# Shaping a nanobody against a Streptomyces TetR regulator

A phenylalanine, with its broad nonpolar ring, sits on one of the helices that form this site on a TetR family transcriptional regulator from an unclassified Streptomyces. The binder is a 115-residue nanobody. Every structure and every change in binding described here comes from computation, not experiment.

Target, possibly one domain of the protein: MLAHVEQRDQQIRTAMTESFRTTADPEALLMKLTAGIGEEICGPGFRGCPFINAAAEYPVPDHPVRQAVQADRSWFRQTVHNLAAVAGCPDSEHTTAVQVLLRDGAMAGGNLDVPGSVRDHLIRMGRTVLTERHRAQ

Starting nanobody: EVQLVESGGGLVQTGDSLRLSCAASGSISGNAIMAWFRQAPGKQRELVARVTPDGTAHYADFAKVRFTISRDTAKQTVYLQMSSLRPEDTAVYYCAVFPGLGLYWGQGTQVTVSS

Modelled complex:
């Protein structure tokens, strides 16, 4: 369990680092992160969020599996926050909170509902949150 | 680790110009975005301008006409040329570097514009 969670965490971080090397556009990087979540939920053998599933098996907060899950969540929040700030989102903390909700909902919905439909809604709403500053008065 | 040192702030009058500088110590990625943010009393920190490694600049709407961002990659330095300053430009101006997934901040430099 712990090795699987750590391997998945490293795969995600490596993929984002490679994406940054090809573009410095923070909006594009945020959309790549969102699209990556969509690809995961539509992939063969998707069984829900590996981090949430692992955390459910280990209720003790200090367990190494739970610590690895929290490290992934902290990394994701910090990554989205930094990209939103550099992109000029007026409320980067709100943008971050919404993106976390979207990720968690898509992972659950991709396991329980129609993955392609969940992906389409995830991408549409992810873009809307990024452009929210253009609609706010 | 990256350390950022801003300079060039001060007390000026409406209509004056200022040039802010920020030098990064330590090695930053060639892909780093360098940026200026500001925070006025009681307000959220907001992007003023950013510049990509290729020199392409992006500006907040309030800054497009009056401010110019530039960088010197060899010196790892970013500049903000501010013209036609107004009292509403009064803020602490922060330098920021985005060399990947991290975001580094300077200590800030105060700009005060009197009427």
């Amino acid at each position: 369990m712990l090795a699987h969670v750590e391997q998945r965490d490293q795969q995600i971080r490596t993929a984002m680092t490679e994406s940054f090397r090809t573009t410095a556009d923070p909006e594009a990087l945020l959309m790549k992160l969102t699209a990556g979540i969509g690809e995961e939920i539509c992939g063969p053998g998707f069984r829900g969020c590996p981090f949430i599933n692992a955390a459910a098996e280990y209720p003790v907060p200090d367990h190494p599996v739970r610590q690895a899950v929290q490290a992934d969540r902290s990394w994701f929040r910090q990554t989205v926050h930094n990209l939103a700030a550099v992109a000029g989102c007026p409320d980067s903390e709100h943008t971050t909170a919404v993106q976390v909700l979207l990720r968690d909902g898509a992972m659950a919905g991709g396991n329980l509902d129609v993955p392609g439909s969940v992906r389409d809604h995830l991408i549409r709403m992810g873009r809307t949150v990024l452009t929210e500053r253009h609609r706010a008065q | 680790e990256v350390q950022l040192v801003e300079s060039g702030g001060g007390l000026v009058q409406t209509g004056d110009s200022l040039r802010l500088s920020c030098a990064a110590s330590g090695s930053i990625s060639g892909n780093a975005i360098m940026a200026w943010f500001r925070q006025a009393p009681g307000k959220q920190r907001e992007l003023v301008a950013r510049v990509t490694p290729d020199g392409t600049a992006h500006y907040a709407d309030f800054a497009k006409v009056r401010f110019t961002i530039s960088r010197d990659t060899a010196k790892q330095t970013v500049y903000l040329q501010m013209s036609s300053l107004r009292p509403e430009d009064t803020a602490v101006y922060y330098c920021a570097v985005f060399p990947g997934l991290g975001l580094y901040w300077g200590q800030g430099t105060q700009v005060t514009v009197s009427s």

Residues are numbered sequentially along each chain, not by an antibody scheme. All substitutions are in the nanobody, and each candidate is built on and compared with the baseline, the best design so far.

## 1. What do Pro53Val in CDR2 and Gly102Asn in CDR3 do together?

The pair is predicted to be beneficial and becomes the baseline. Neither new side chain explains why: Val53 loses proline's faint touch on target Ala24, and Asn102, like glycine, only grazes target Asn82. Elsewhere, nanobody Phe37 gains packing on target Val86, and Leu101 on target Thr79, so the benefit may be indirect.

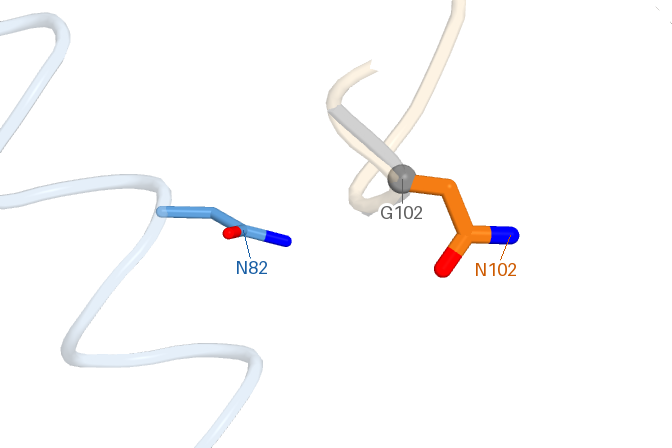
Gly102Asn beside Asn82, with the old side chain in gray, the new one in orange and target residues in blue. Only one of the repeated predictions is pictured each time, with dashes for its possible hydrogen bonds; the text goes by what most predictions agree on, which may be fewer bonds.

## 2. How does Arg50Ile in CDR2 fare?

It brings a large predicted loss and is dropped. Arg50 packs on target Pro26 and Val86 and hydrogen-bonds to the backbone of Val86 and Ala87, where a helix ends. Isoleucine's side chain cannot make such bonds, which may be why the candidate has no reliable modelled pose.

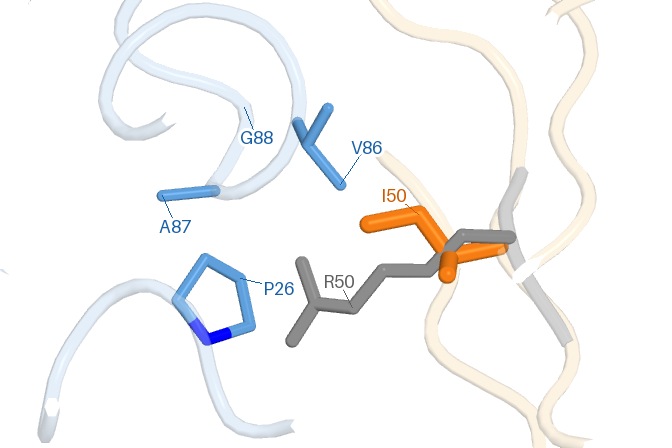
Arg50Ile, laid onto the baseline pose, near target Pro26, Val86 and Ala87.

## 3. What follows from Gly100Asp in CDR3?

This candidate is predicted to bind better and becomes the baseline. Both glycine and aspartate merely brush target Phe20, so the contacts leave the gain unexplained. Replacing flexible glycine might steady the loop.

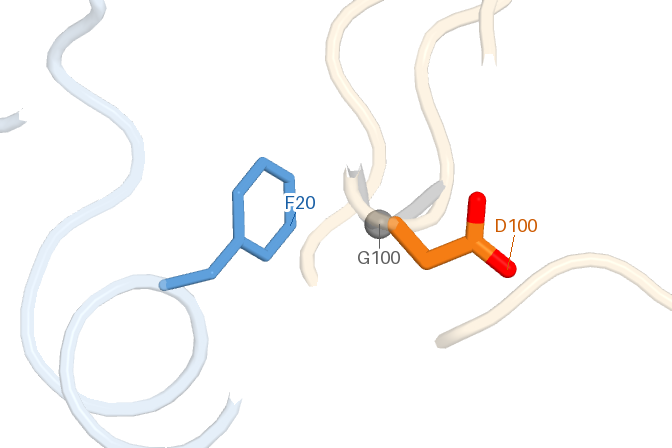
Gly100Asp beside target Phe20.

## 4. What happens with Leu101Tyr in CDR3?

The substitution is computed to be unfavorable, so leucine stays. Tyrosine keeps leucine's packing on target Met16 and Thr79 and its backbone hydrogen bond to Asn82, and also reaches Thr17. Extra contact is not always useful: the larger, hydroxyl-tipped ring may fit poorly here.

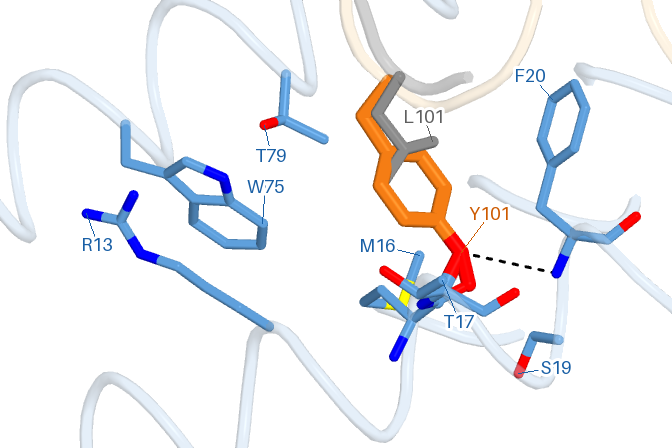
Leu101Tyr among target Met16, Thr17, Phe20 and Thr79.

## 5. What is the effect of Pro99Lys in CDR3?

It is predicted to be neutral, and the baseline stands. Lysine, like proline, hardly meets target Phe20. The neighboring nanobody Asp100 gains a salt bridge to target Arg21, without a net predicted benefit.

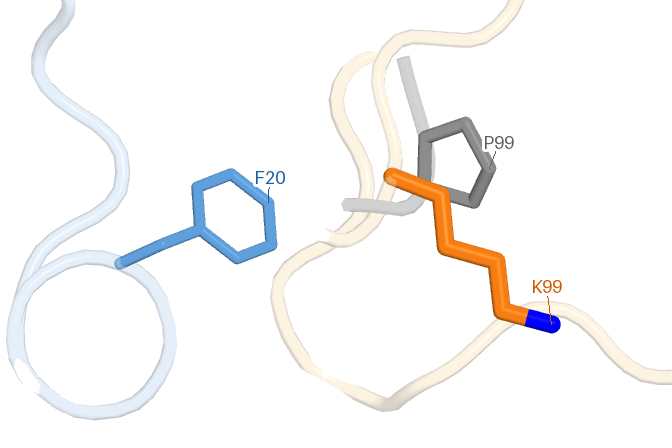
Pro99Lys beside target Phe20.

## 6. How do Arg50Trp and Phe98Ile, in CDR2 and CDR3, combine?

The candidate is predicted to bind far worse and is discarded. Trp50 packs on target Asp25, Pro26 and Val86 but lacks arginine's hydrogen bonds. Ile98 keeps phenylalanine's contacts with target Phe20, Asn82 and Val86 but misses Leu83.

Nanobody Ile33 and Leu103 also leave Val86, while new packing appears on target Phe20, Arg21 and Ala24. The lost hydrogen bonds are a plausible cause, though the substitutions cannot be separated.

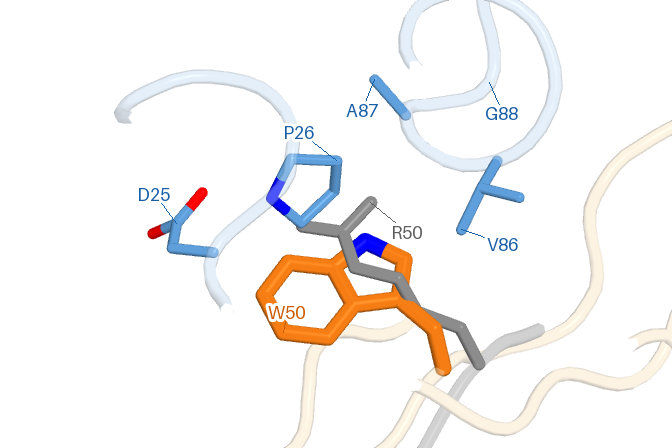
Arg50Trp near target Asp25, Pro26 and Val86.

## 7. What comes of Asn31Phe in CDR1 with Leu101Phe?

Predicted binding is essentially unchanged, and neither is kept. Position 31 trades hydrogen bonds to the backbone of target Phe20 and Arg21 for packing on those residues. Phe101 retains leucine's contacts and adds target Phe20 and Leu83. Either both rings are tolerated or their effects cancel.

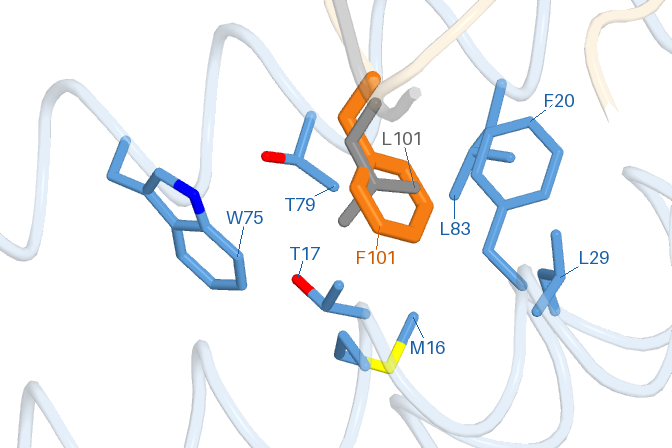
Leu101Phe among target Met16, Phe20, Thr79 and Leu83.

## 8. What about Arg50Lys with Leu103Val in CDR3?

The pair is predicted to be deleterious and is set aside. Lys50 keeps the positive charge and still packs on and hydrogen-bonds to target Val86, but loses Pro26 and Ala87. The shorter Val103 holds target Asn82 but no longer reaches Val86. Although nanobody Ile33 picks up Pro26, the thinner coverage of the helix end probably costs more.

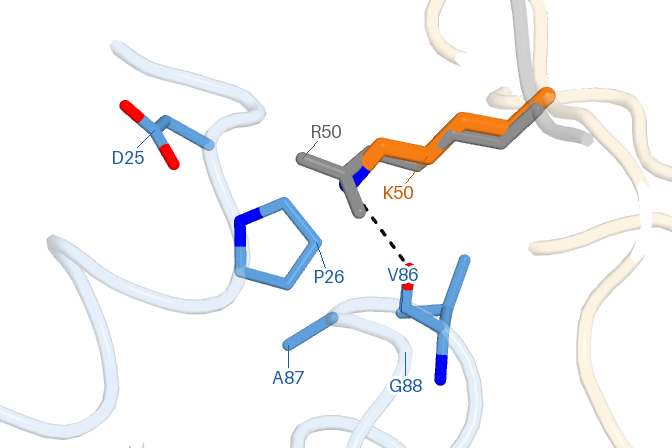
Arg50Lys near target Pro26, Val86 and Ala87.

## 9. What results from Phe98Leu with Pro99Lys?

Together they give a predicted gain and form the new baseline. Leu98 keeps target Phe20 and Val86 while giving up Asn82 and Leu83, and Lys99 remains peripheral. New packing joins nanobody Asn31 to target Arg21, Ile33 to Pro26, and Asp100 to Thr17.

Pro99Lys alone is predicted to be neutral on the same baseline, which points to leucine, by itself or helped by lysine. A smaller side chain may let the surrounding loops settle closer.

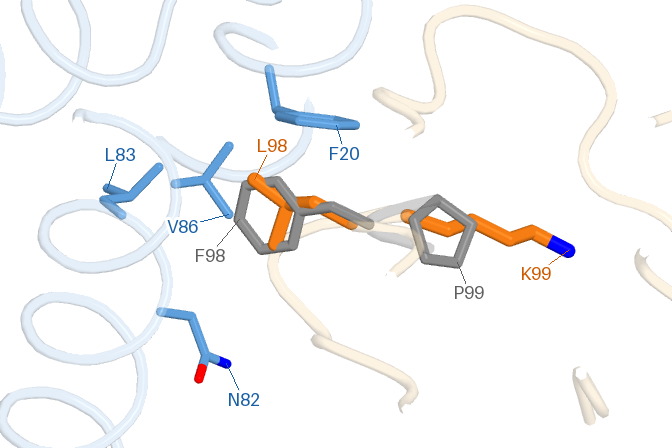
Phe98Leu and Pro99Lys with target Phe20, Asn82, Leu83 and Val86.

## 10. Where does Asp100Glu lead?

The computed effect is neutral, so aspartate remains. Glutamate loses the packing on target Thr17 but preserves the salt bridge to Arg21, suggesting that charge matters more than exact length.

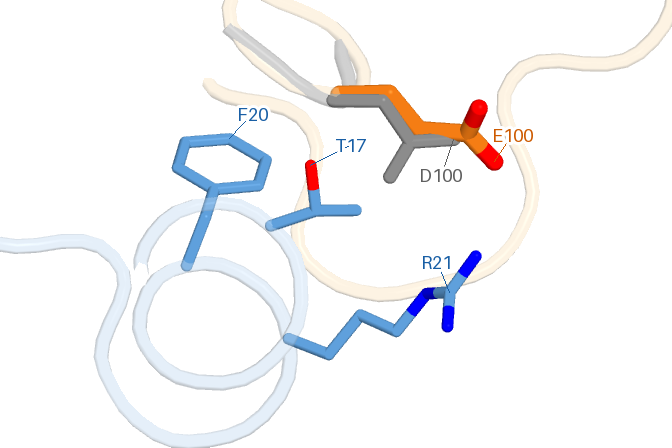
Asp100Glu near target Thr17 and Arg21.

## 11. How does a candidate with Asp100Gly and Leu101Ile compare?

It is predicted to bind worse and is not retained. Gly100 forfeits target Thr17 and the Arg21 salt bridge. In this baseline Leu101 packs on target Met16, Phe20, Thr79 and Leu83; Ile101 keeps only Thr79 of these, adds Trp75 and preserves the backbone bond to Asn82. Either the missing charge or isoleucine's different branching could be responsible.

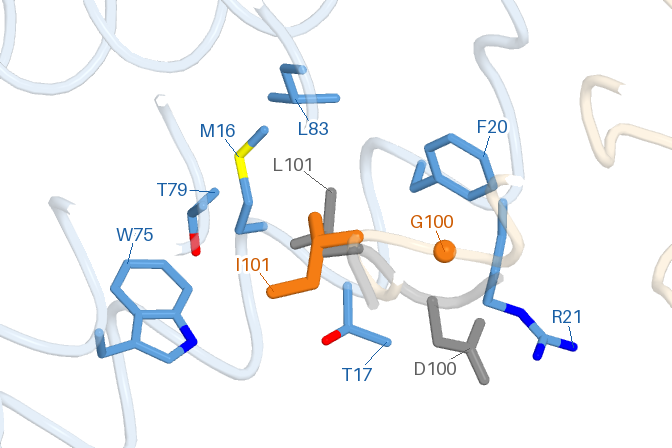
Asp100Gly and Leu101Ile near target Met16, Phe20, Arg21, Trp75 and Thr79.

## 12. What does Leu101Asn do?

The result is a predicted loss, and leucine stays. Asparagine still contacts target Phe20, Thr79 and Asn82, and adds a hydrogen bond to Thr79, but leaves Met16 and Leu83. Nanobody Asn31 gains a bond to the target's Phe20 backbone, while Asp100 loses Thr17 and Arg21. A polar amide seems a poor replacement for leucine in this largely nonpolar patch.

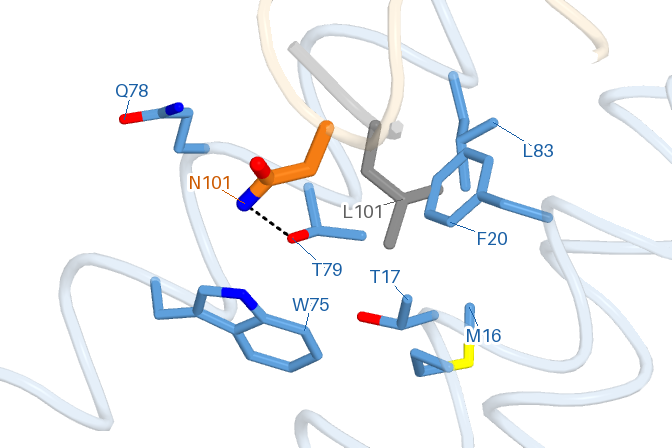
Leu101Asn among target Met16, Phe20, Thr79 and Leu83.

## 13. What happens when Asn31Ser accompanies Leu98Arg?

The combination is computed to be strongly unfavorable and is dropped. Ser31 bonds to the target's Phe20 backbone but loses asparagine's hold on Arg21 and Ala24. Arg98 keeps Phe20 and bonds to the Ala24 backbone, but abandons Val86.

Nanobody Leu101 gains target Trp75, yet Ile33 loses Ala24 and Asp100 loses Thr17 and Arg21. A charge between nonpolar side chains is probably costly, although serine may share the blame.

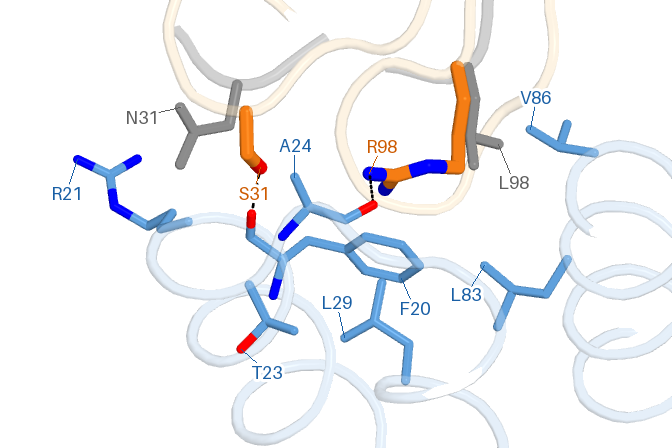
Asn31Ser and Leu98Arg near target Phe20, Arg21, Ala24 and Val86.

## 14. What does Ala32Ser in CDR1 bring?

It is predicted to be neutral and is not adopted. Both small side chains only skim target Phe20, so the added hydroxyl apparently has little to do.

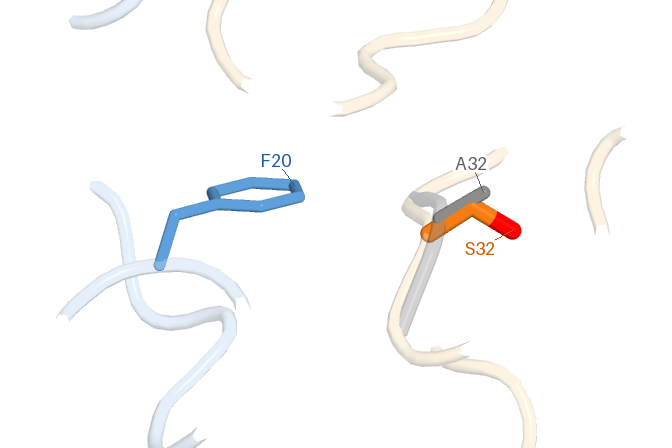
Ala32Ser beside target Phe20.

## 15. How do Arg50Asp and Leu98Asn fare together?

The predicted loss is large, and the baseline is kept. No trustworthy pose emerges, so any explanation is tentative. Aspartate would offer negative charge to the backbone carbonyls of target Val86 and Ala87, which suit arginine's donors. Asparagine would put a polar group where leucine meets target Phe20 and Val86.

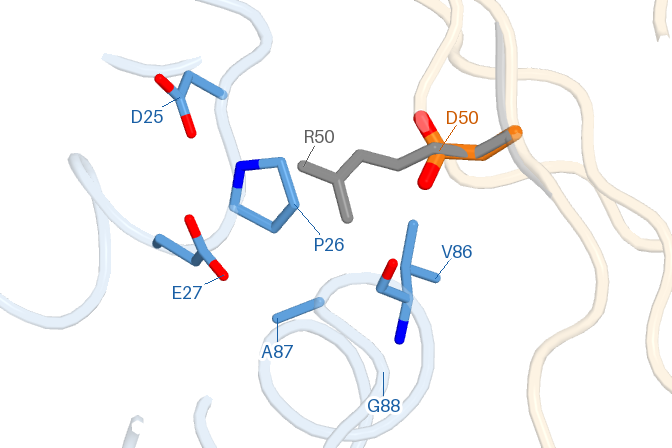
Arg50Asp, laid onto the baseline pose, near target Asp25, Pro26, Val86 and Ala87.

## 16. What is the outcome of Ile33Leu in CDR1 with Thr52Ser in CDR2?

There is no clear predicted gain or loss, and the baseline stands. Leu33 keeps target Ala24 and Pro26 but loses Val86, while Ser52 gives up threonine's marginal touch on Ala24. These conservative substitutions appear to be tolerated together.

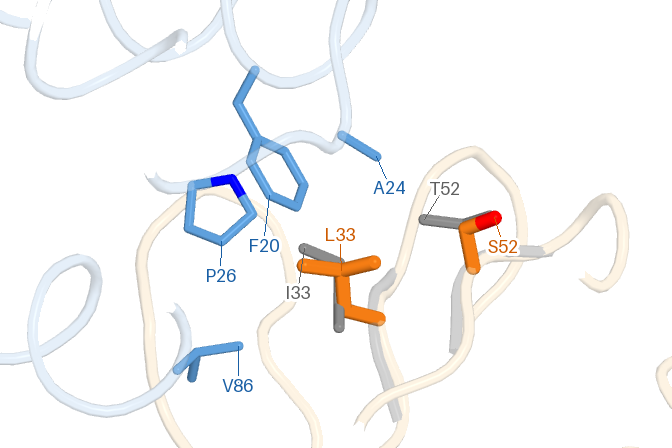
Ile33Leu and Thr52Ser near target Ala24, Pro26 and Val86.

## What this target wants from a binder

The best design is candidate 9, carrying Pro53Val, Phe98Leu, Pro99Lys, Gly100Asp and Gly102Asn. It is predicted to bind far better than the starting nanobody, with a confidently modelled interface.

Final nanobody: EVQLVESGGGLVQTGDSLRLSCAASGSISGNAIMAWFRQAPGKQRELVARVTVDGTAHYADFAKVRFTISRDTAKQTVYLQMSSLRPEDTAVYYCAVLKDLNLYWGQGTQVTVSS

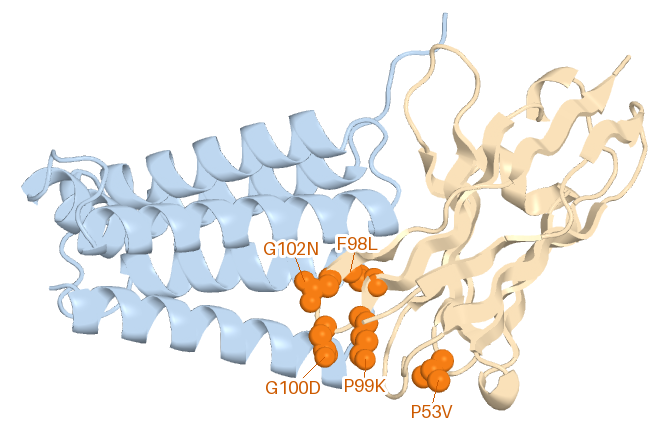
The final complex, with the target in pale blue, the nanobody in pale orange and side chains that differ from the start as orange spheres.

The predictions favor arginine at nanobody position 50, bonding to the target backbone at Val86 and Ala87. Around it they favor nonpolar packing: Leu98 on target Phe20 and Val86, and Leu101 on target Met16, Phe20, Thr79 and Leu83, with its backbone bonded to Asn82. Nanobody Ile33, Phe37 and Leu103 also cover Val86, and framework Leu47 rests on target Gly88.

Beside target Arg21, the predictions favor aspartate or glutamate at position 100, with nanobody Asn31 bonding to the Arg21 backbone. Peripheral positions 32 and 99 accept the substitutions tried.

They argue against replacing Arg50 or putting tyrosine or asparagine at 101. Less firmly, because these come paired with other substitutions, they also disfavor polar or charged side chains at 98 and a shorter one at 103.